Q: The target is the UPF0235 protein EYO01_00635 from Phycisphaerales.

Target sequence: MKTIERTCNGVKIIVKVVPNASRDEISGMIGDRLKVRVKSAPESGKANKAVCELIAGVLHLNVRQVTICSGNTNQIKTVEIKDISVTTVAEKLGLK

Starting binder: MTKEELLRLEDALDDFNYAVSMAFFRALNGKGSAEAVRNHPTYQEILAKHDESVAIIERLIKEVEKQ

Here is the predicted structure of the unmutated complex.
């Protein structure tokens, strides 16, 4: 699965962020990307924070473990998640 | 329709809503905040229609998954 890549300290995932949505939710896969809807506006970094908080909440992790490592101003983002395995992320996000 | 086709249709709807939201931000940017755009009655009506459309597609995806 190319969506989730193992790193030295955890995993990276590629997400497509849909800002200005009616609610925050993880809506599944589109191609190799996890689609994430957030209520926050795109231009202020609030969408990035909302994405990290949503992912941390679903994975039952501290938000400090979830960061945007590329695509900060882009709808397609790479998210790094520390101290978790590929298997656990896939299970908790309902992937495969 | 296949699950993949339905997912692509859903993604097209999300892209449309994104484009609409950006158009509102540009139209009001000099006079309002991101909050003002999000609370605009016309934008909220469009967002509600987007939610309804996505819900229909998600229901169809679940029906395809049962087959």
């Amino acid at each position: 699965m190319k969506t989730i890549e193992r790193t030295c300290n955890g995993v990276k995932i590629i997400v497509k962020v849909v800002p200005n949505a009616s609610r925050d939710e993880i809506s599944g896969m589109i191609g190799d990307r996890l689609k994430v809807r957030v209520k926050s506006a795109p231009e202020s970094g609030k969408a990035n924070k909302a994405v990290c908080e949503l992912i941390a909440g679903v994975l039952h992790l501290n938000v400090r473990q979830v960061t945007i490592c590329s695509g900060n101003t882009n709808q397609i983002k790479t998210v790094e998640i520390k101290d978790i395995s590929v298997t656990t992320v896939a299970e908790k996000l309902g992937l495969k | 329709m296949t699950k993949e086709e339905l997912l692509r249709l859903e993604d097209a709807l999300d892209d449309f809503n994104y484009a609409v939201s950006m158009a509102f931000f540009r139209a009001l940017n000099g006079k309002g905040s991101a909050e003002a755009v999000r609370n605009h009655p016309t934008y909220q009506e469009i967002l509600a229609k987007h939610d309804e459309s996505v819900a229909i597609i998600e229901r169809l995806i679940k029906e395809v998954e049962k087959q």

A: Every structure and change in binding described here is computed, not measured.

Q: The first round swaps the binder's S to G at position 21 and Y to E at position 43. Both old residues hydrogen-bond to target N20, Y43 to its backbone. What happens?

A: Predicted affinity stays about level, so the starting design remains the template. G21 only grazes target N20, but binder E43 and N17 hydrogen-bond to it and L47 rests against it, which may compensate.

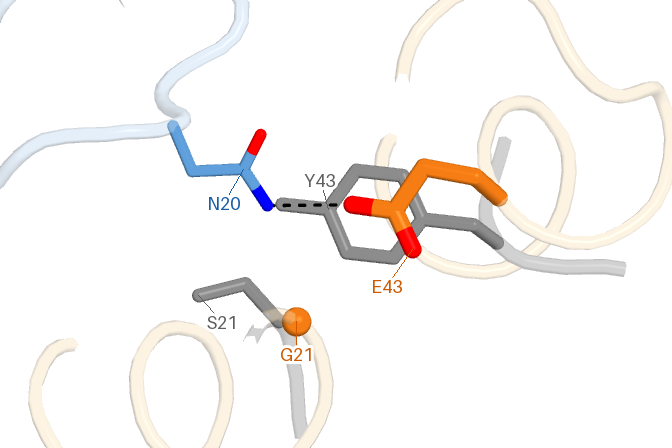
S to G at position 21 and Y to E at position 43 beside target N20, with old side chains gray, new ones orange and target residues blue. These views use one predicted model apiece and draw its polar contacts as dashes; the discussion ignores those that don't recur across predictions.

Q: What about E to D at position 10 with S to Q at position 21? E10 forms a salt bridge with target R37, and S21 contacts target N20.

A: The modelled interaction gets weaker. No reliable pose emerges, so the new contacts are unknown. The shorter aspartate might reach target R37 poorly, but either swap could be responsible.

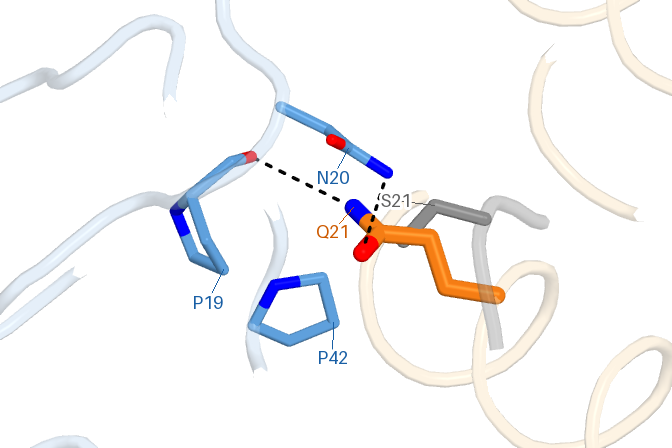
S to Q at position 21, with target P19, N20 and P42.

Q: Next come L to D at position 7 and D to T at position 14, in the first helix. L7 brushes target M29 and I30, while D14 lies against target V18 and pairs with K35 and R37.

A: Predicted affinity falls, and the binder cannot be placed with confidence. Threonine has no charge to offer those two basic residues, a plausible cost, though the swaps are not separated.

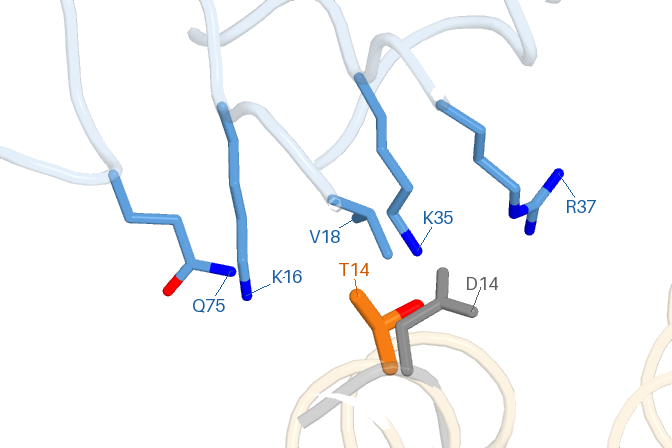
D to T at position 14, overlaid on the earlier design's pose, with target K16, V18, K35, R37 and Q75.

Q: How do N to Q at position 17 and L to F at position 28 fare? N17 just reaches target N20, and L28 has no stable target contact.

A: The modelled interface improves, and this becomes the template. Q17 hydrogen-bonds to the backbone of target P19, while F28 finds no steady partner. Binder Y43 and L47 gain contacts with target N20, although binder D51 loses its hydrogen bond to target S22. Glutamine's extra reach is a likely explanation, but it is not isolated.

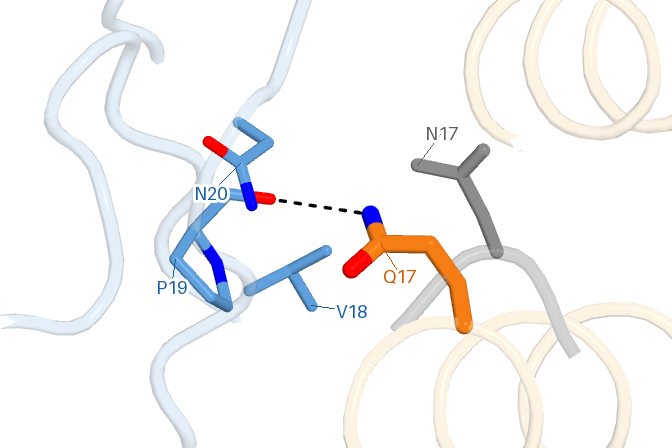
N to Q at position 17, with target V18, P19 and N20.

Q: Now take A to K at position 36, in the second helix, and D to Y at position 51, in the third. A36 has no lasting contact, and D51 skims target S22.

A: The pair is predicted to improve binding, and both swaps carry forward. Y51 settles against target S22, binder Q17 adds a hydrogen bond to target N20, and K36 makes no consistent contact. The ring probably covers this target loop better than a short acid, though K36 may contribute.

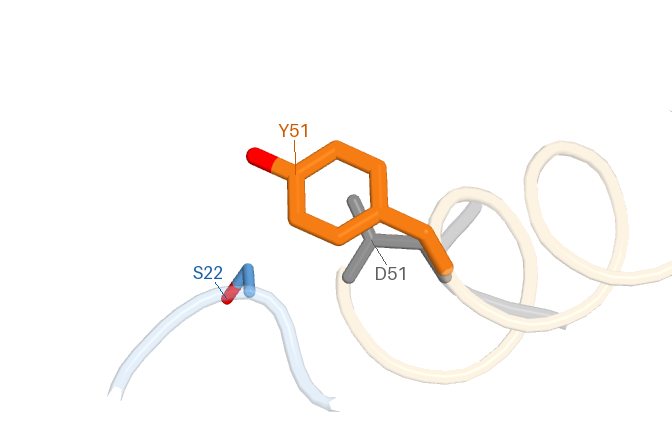
D to Y at position 51, with target S22.

Q: What follows from L to M at position 7 and D to E at position 11? L7 grazes target I30. D11 sits against that residue and forms salt bridges with target K16 and K35.

A: Predicted affinity falls sharply. M7 stays marginal, and E11 keeps target K16 and I30 but loses K35. Binder Q17 also loses its bond to target N20. Since the charge is unchanged, the acid's length may be what lets it engage both lysines, although methionine could share the blame.

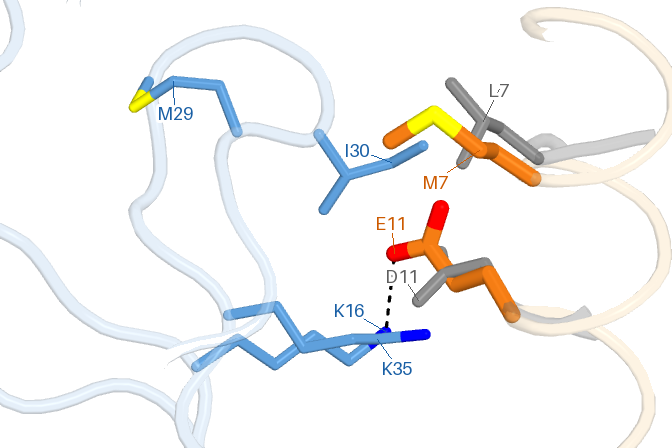
D to E at position 11 and L to M at position 7, with target K16, M29, I30 and K35.

Q: This round has Y to F at position 18 and A to P at position 34. Y18 rests on target P19 and Q75, and A34 on target E43.

A: The variant underperforms the template in silico. Both new residues keep the same partners, so the contacts do not explain the result.

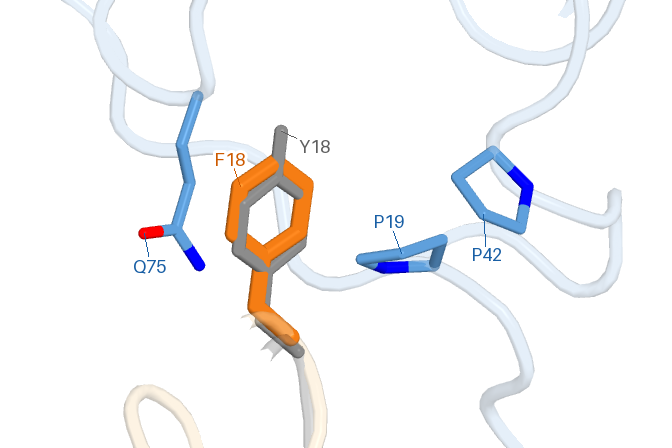
Y to F at position 18, with target P19, P42 and Q75.

Q: And H to Y at position 50 alone? H50, in the third helix, makes only glancing contact with target R37.

A: Predicted affinity rises, and Y50 joins the template. It hydrogen-bonds to target R37, probably because its hydroxyl reaches farther than histidine can. Neighbouring binder Y51 also gains packing against target N20 and A21, plus a hydrogen bond to the N20 backbone.

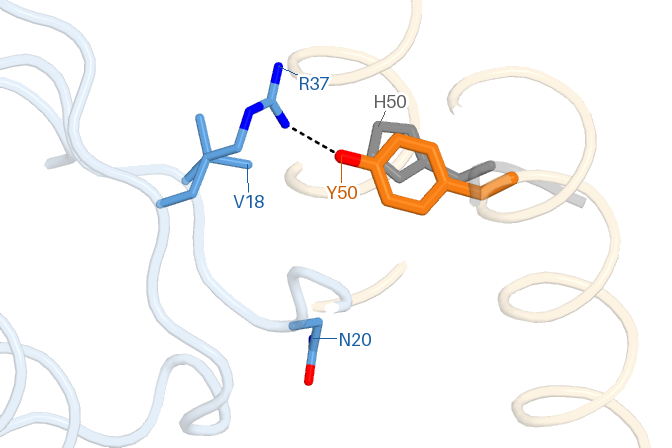
H to Y at position 50, with target V18, N20 and R37.

Q: What does Q to L at position 17 do? Q17 hydrogen-bonds to the target's P19 backbone and N20.

A: The modelled interaction gets much weaker, leaving no dependable pose. Leucine is similar in size, but its side chain cannot hydrogen-bond, which suggests that the amide's bonds help anchor the target loop.

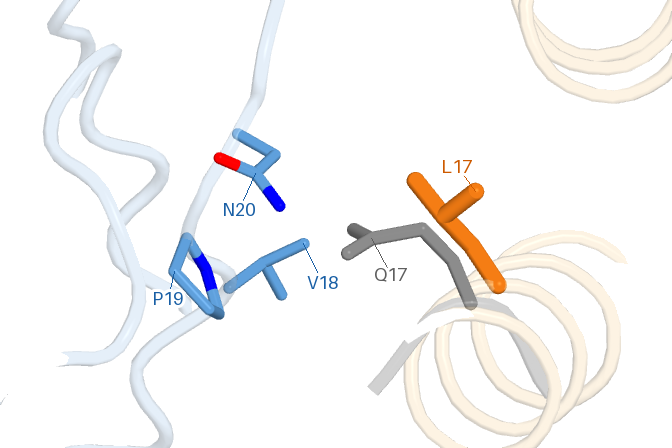
Q to L at position 17, with target V18, P19 and N20.

Q: How about Y to F at position 51? Y51 lies along target N20, A21 and S22 and hydrogen-bonds to the N20 backbone.

A: Predicted binding is essentially unchanged, and the template keeps Y51. F51 loses the hydrogen bond but covers the same residues, so the ring seems to matter more than the hydroxyl.

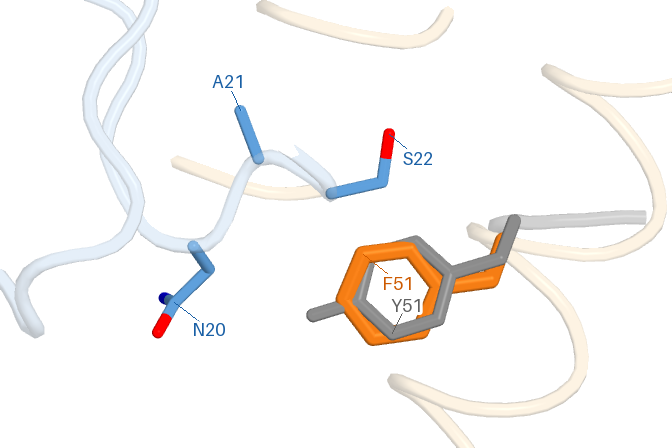
Y to F at position 51, with target N20, A21 and S22.

Q: Next are S to F at position 21 and Y to W at position 43. Both current residues hydrogen-bond to target N20.

A: This design outperforms the template in silico and replaces it. Both new rings press against target N20, and binder F21 and Y18 meet target P42, which binder M22 and F25 no longer touch. Broad aromatic packing appears to outweigh the lost hydrogen bonds, though neither swap can be credited alone.

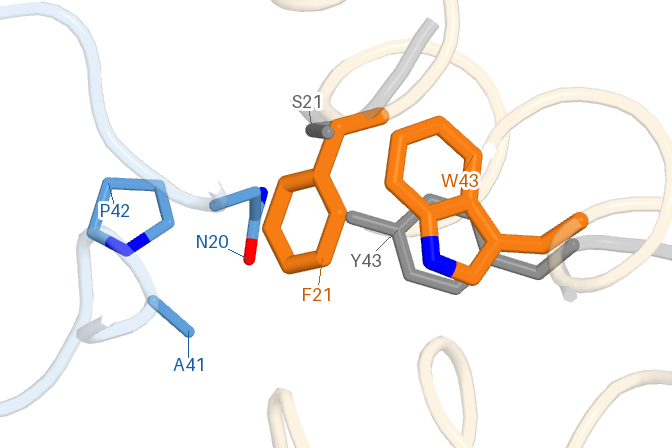
S to F at position 21 and Y to W at position 43, with target N20, A41 and P42.

Q: Then comes F to K at position 21, where the ring contacts target N20 and P42.

A: The modelled interface deteriorates badly. K21 retains only target P42. Binder Y18 loses target P19 and P42, and target R37 pairs with binder E58 instead of E10. A flexible, charged chain is probably a poor substitute for the ring, and the binder seems to shift as a result.

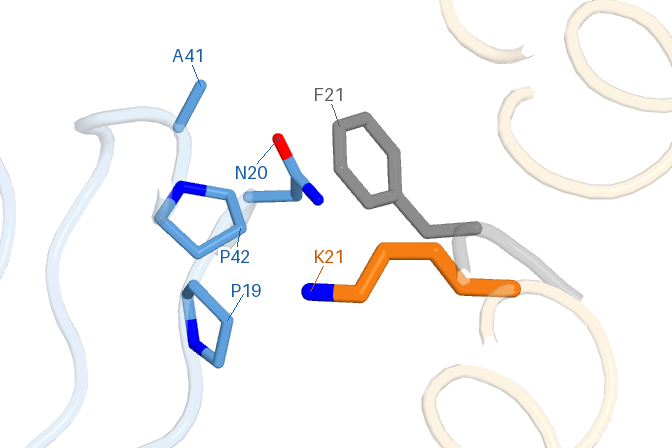
F to K at position 21, with target P19, N20, A41 and P42.

Q: What of K to P at position 31, in a binder loop, and K to A at position 66, in the third helix? Neither lysine contacts the target consistently.

A: Predicted affinity holds steady, and the template stands. The replacements make no stable contact either, as expected for positions outside the interface.

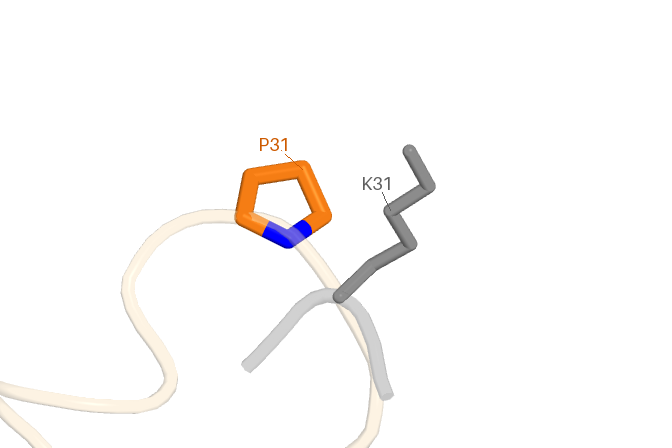
K to P at position 31, with the old binder overlaid on the new pose and no target residue near enough to draw.

Q: Another round makes E to K at position 10 and D to S at position 15. These acids form salt bridges with target R37 and K16, respectively.

A: Together the swaps are predicted to impair binding severely. K10 pairs with target E25 but sits near the target's positive R23 and R37, while S15 hardly reaches target K16. Binder Y18 and F21 lose some packing too. Repulsion and the lost bridges probably outweigh the new pairing, though each swap's share is unknown.

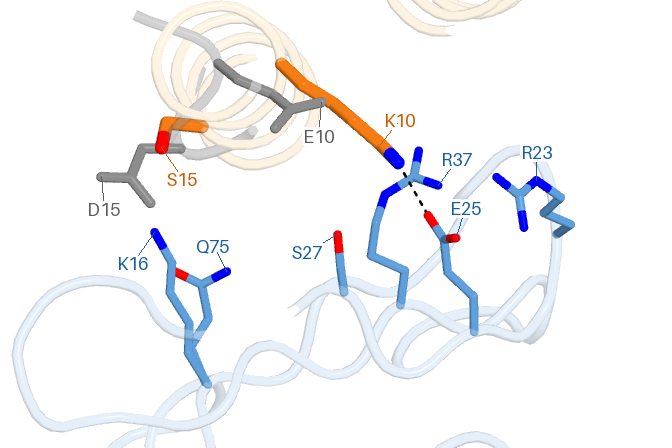
E to K at position 10 and D to S at position 15, with target K16, R23, E25, S27, R37 and Q75.

Q: And Q to K at position 17 with W to Q at position 43? Q17 bonds to the target's P19 backbone and N20, and W43 leans on that same N20.

A: The modelled interaction weakens. K17 keeps only the backbone bond, Q43 has no steady partner, and binder F21 slips off target N20. Binder R38 and L47 pack there instead, apparently without making up for the losses.

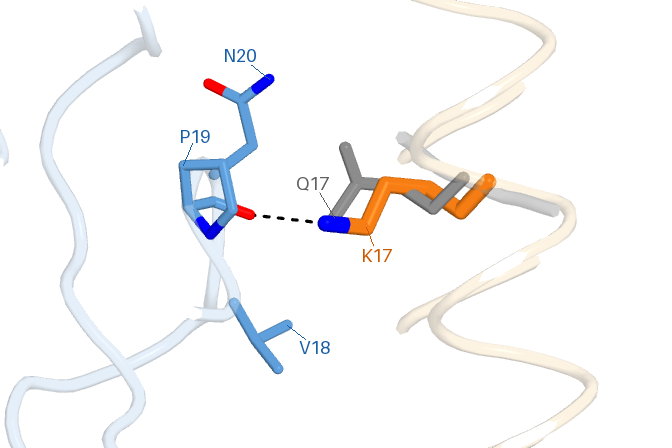
Q to K at position 17, with target V18, P19 and N20.

Q: What happens with A to N at position 34 and Y to H at position 51? A34 touches target E43 and bonds to it through its own backbone. Y51 bonds to the target's N20 backbone and covers its A21 and S22.

A: The variant roughly matches the template in silico and is not adopted. N34 contacts target A41 and hydrogen-bonds to the target's P42 backbone. H51 reproduces the tyrosine's contacts, suggesting that another flat ring can serve.

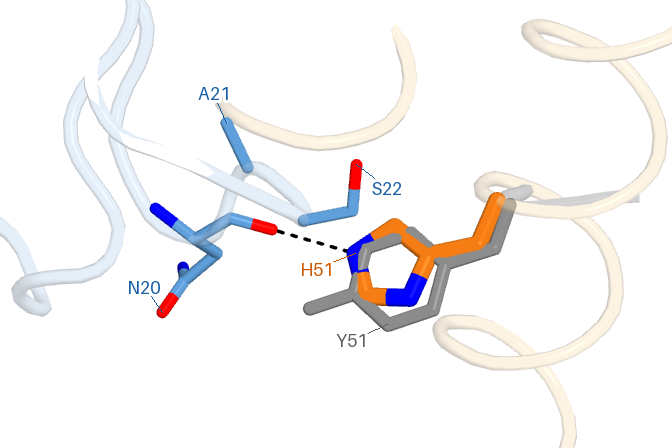
Y to H at position 51, with target N20, A21 and S22.

Q: Which design comes out best overall?

A: The template carrying Q17, F21, F28, K36, W43, Y50 and Y51. Its predicted binding is far better than the starting design's, and its interface is modelled with confidence.

Its sequence: MTKEELLRLEDALDDFQYAVFMAFFRAFNGKGSAEKVRNHPTWQEILAKYYESVAIIERLIKEVEKQ

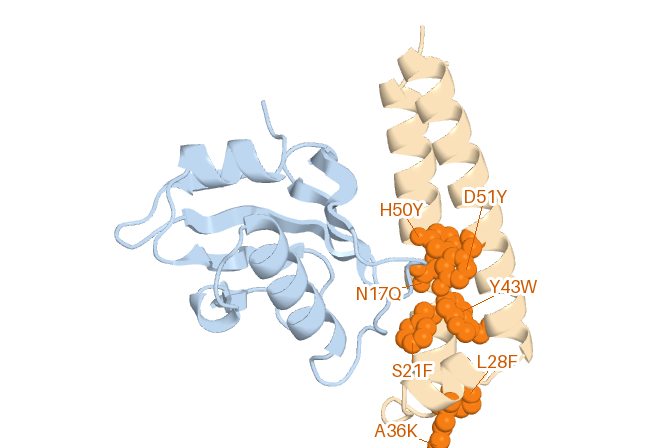
The whole final complex, with the target pale blue, the binder pale orange and side chains that differ from the start as orange spheres.

Q: So what does this target want from a binder?

A: The predictions favor an acidic face on the first helix, with E10, D11, D14 and D15 meeting the target's K16, K35 and R37, and binder Y50 adding a hydrogen bond to that arginine.

Along the target loop from P19 to S22 and at nearby target P42, they favor a hydrogen-bonding glutamine at binder position 17 surrounded by aromatics: Y18, F21, W43 and a ring at 51, where tyrosine, phenylalanine and histidine all appear acceptable. Binder positions 31 and 66 seem tolerant.

The clearest things to avoid are leucine at 17 and lysine at 21. Paired swaps also argue, less directly, against removing, reversing or resizing the acids, against combining F18 with P34, and against combining K17 with Q43.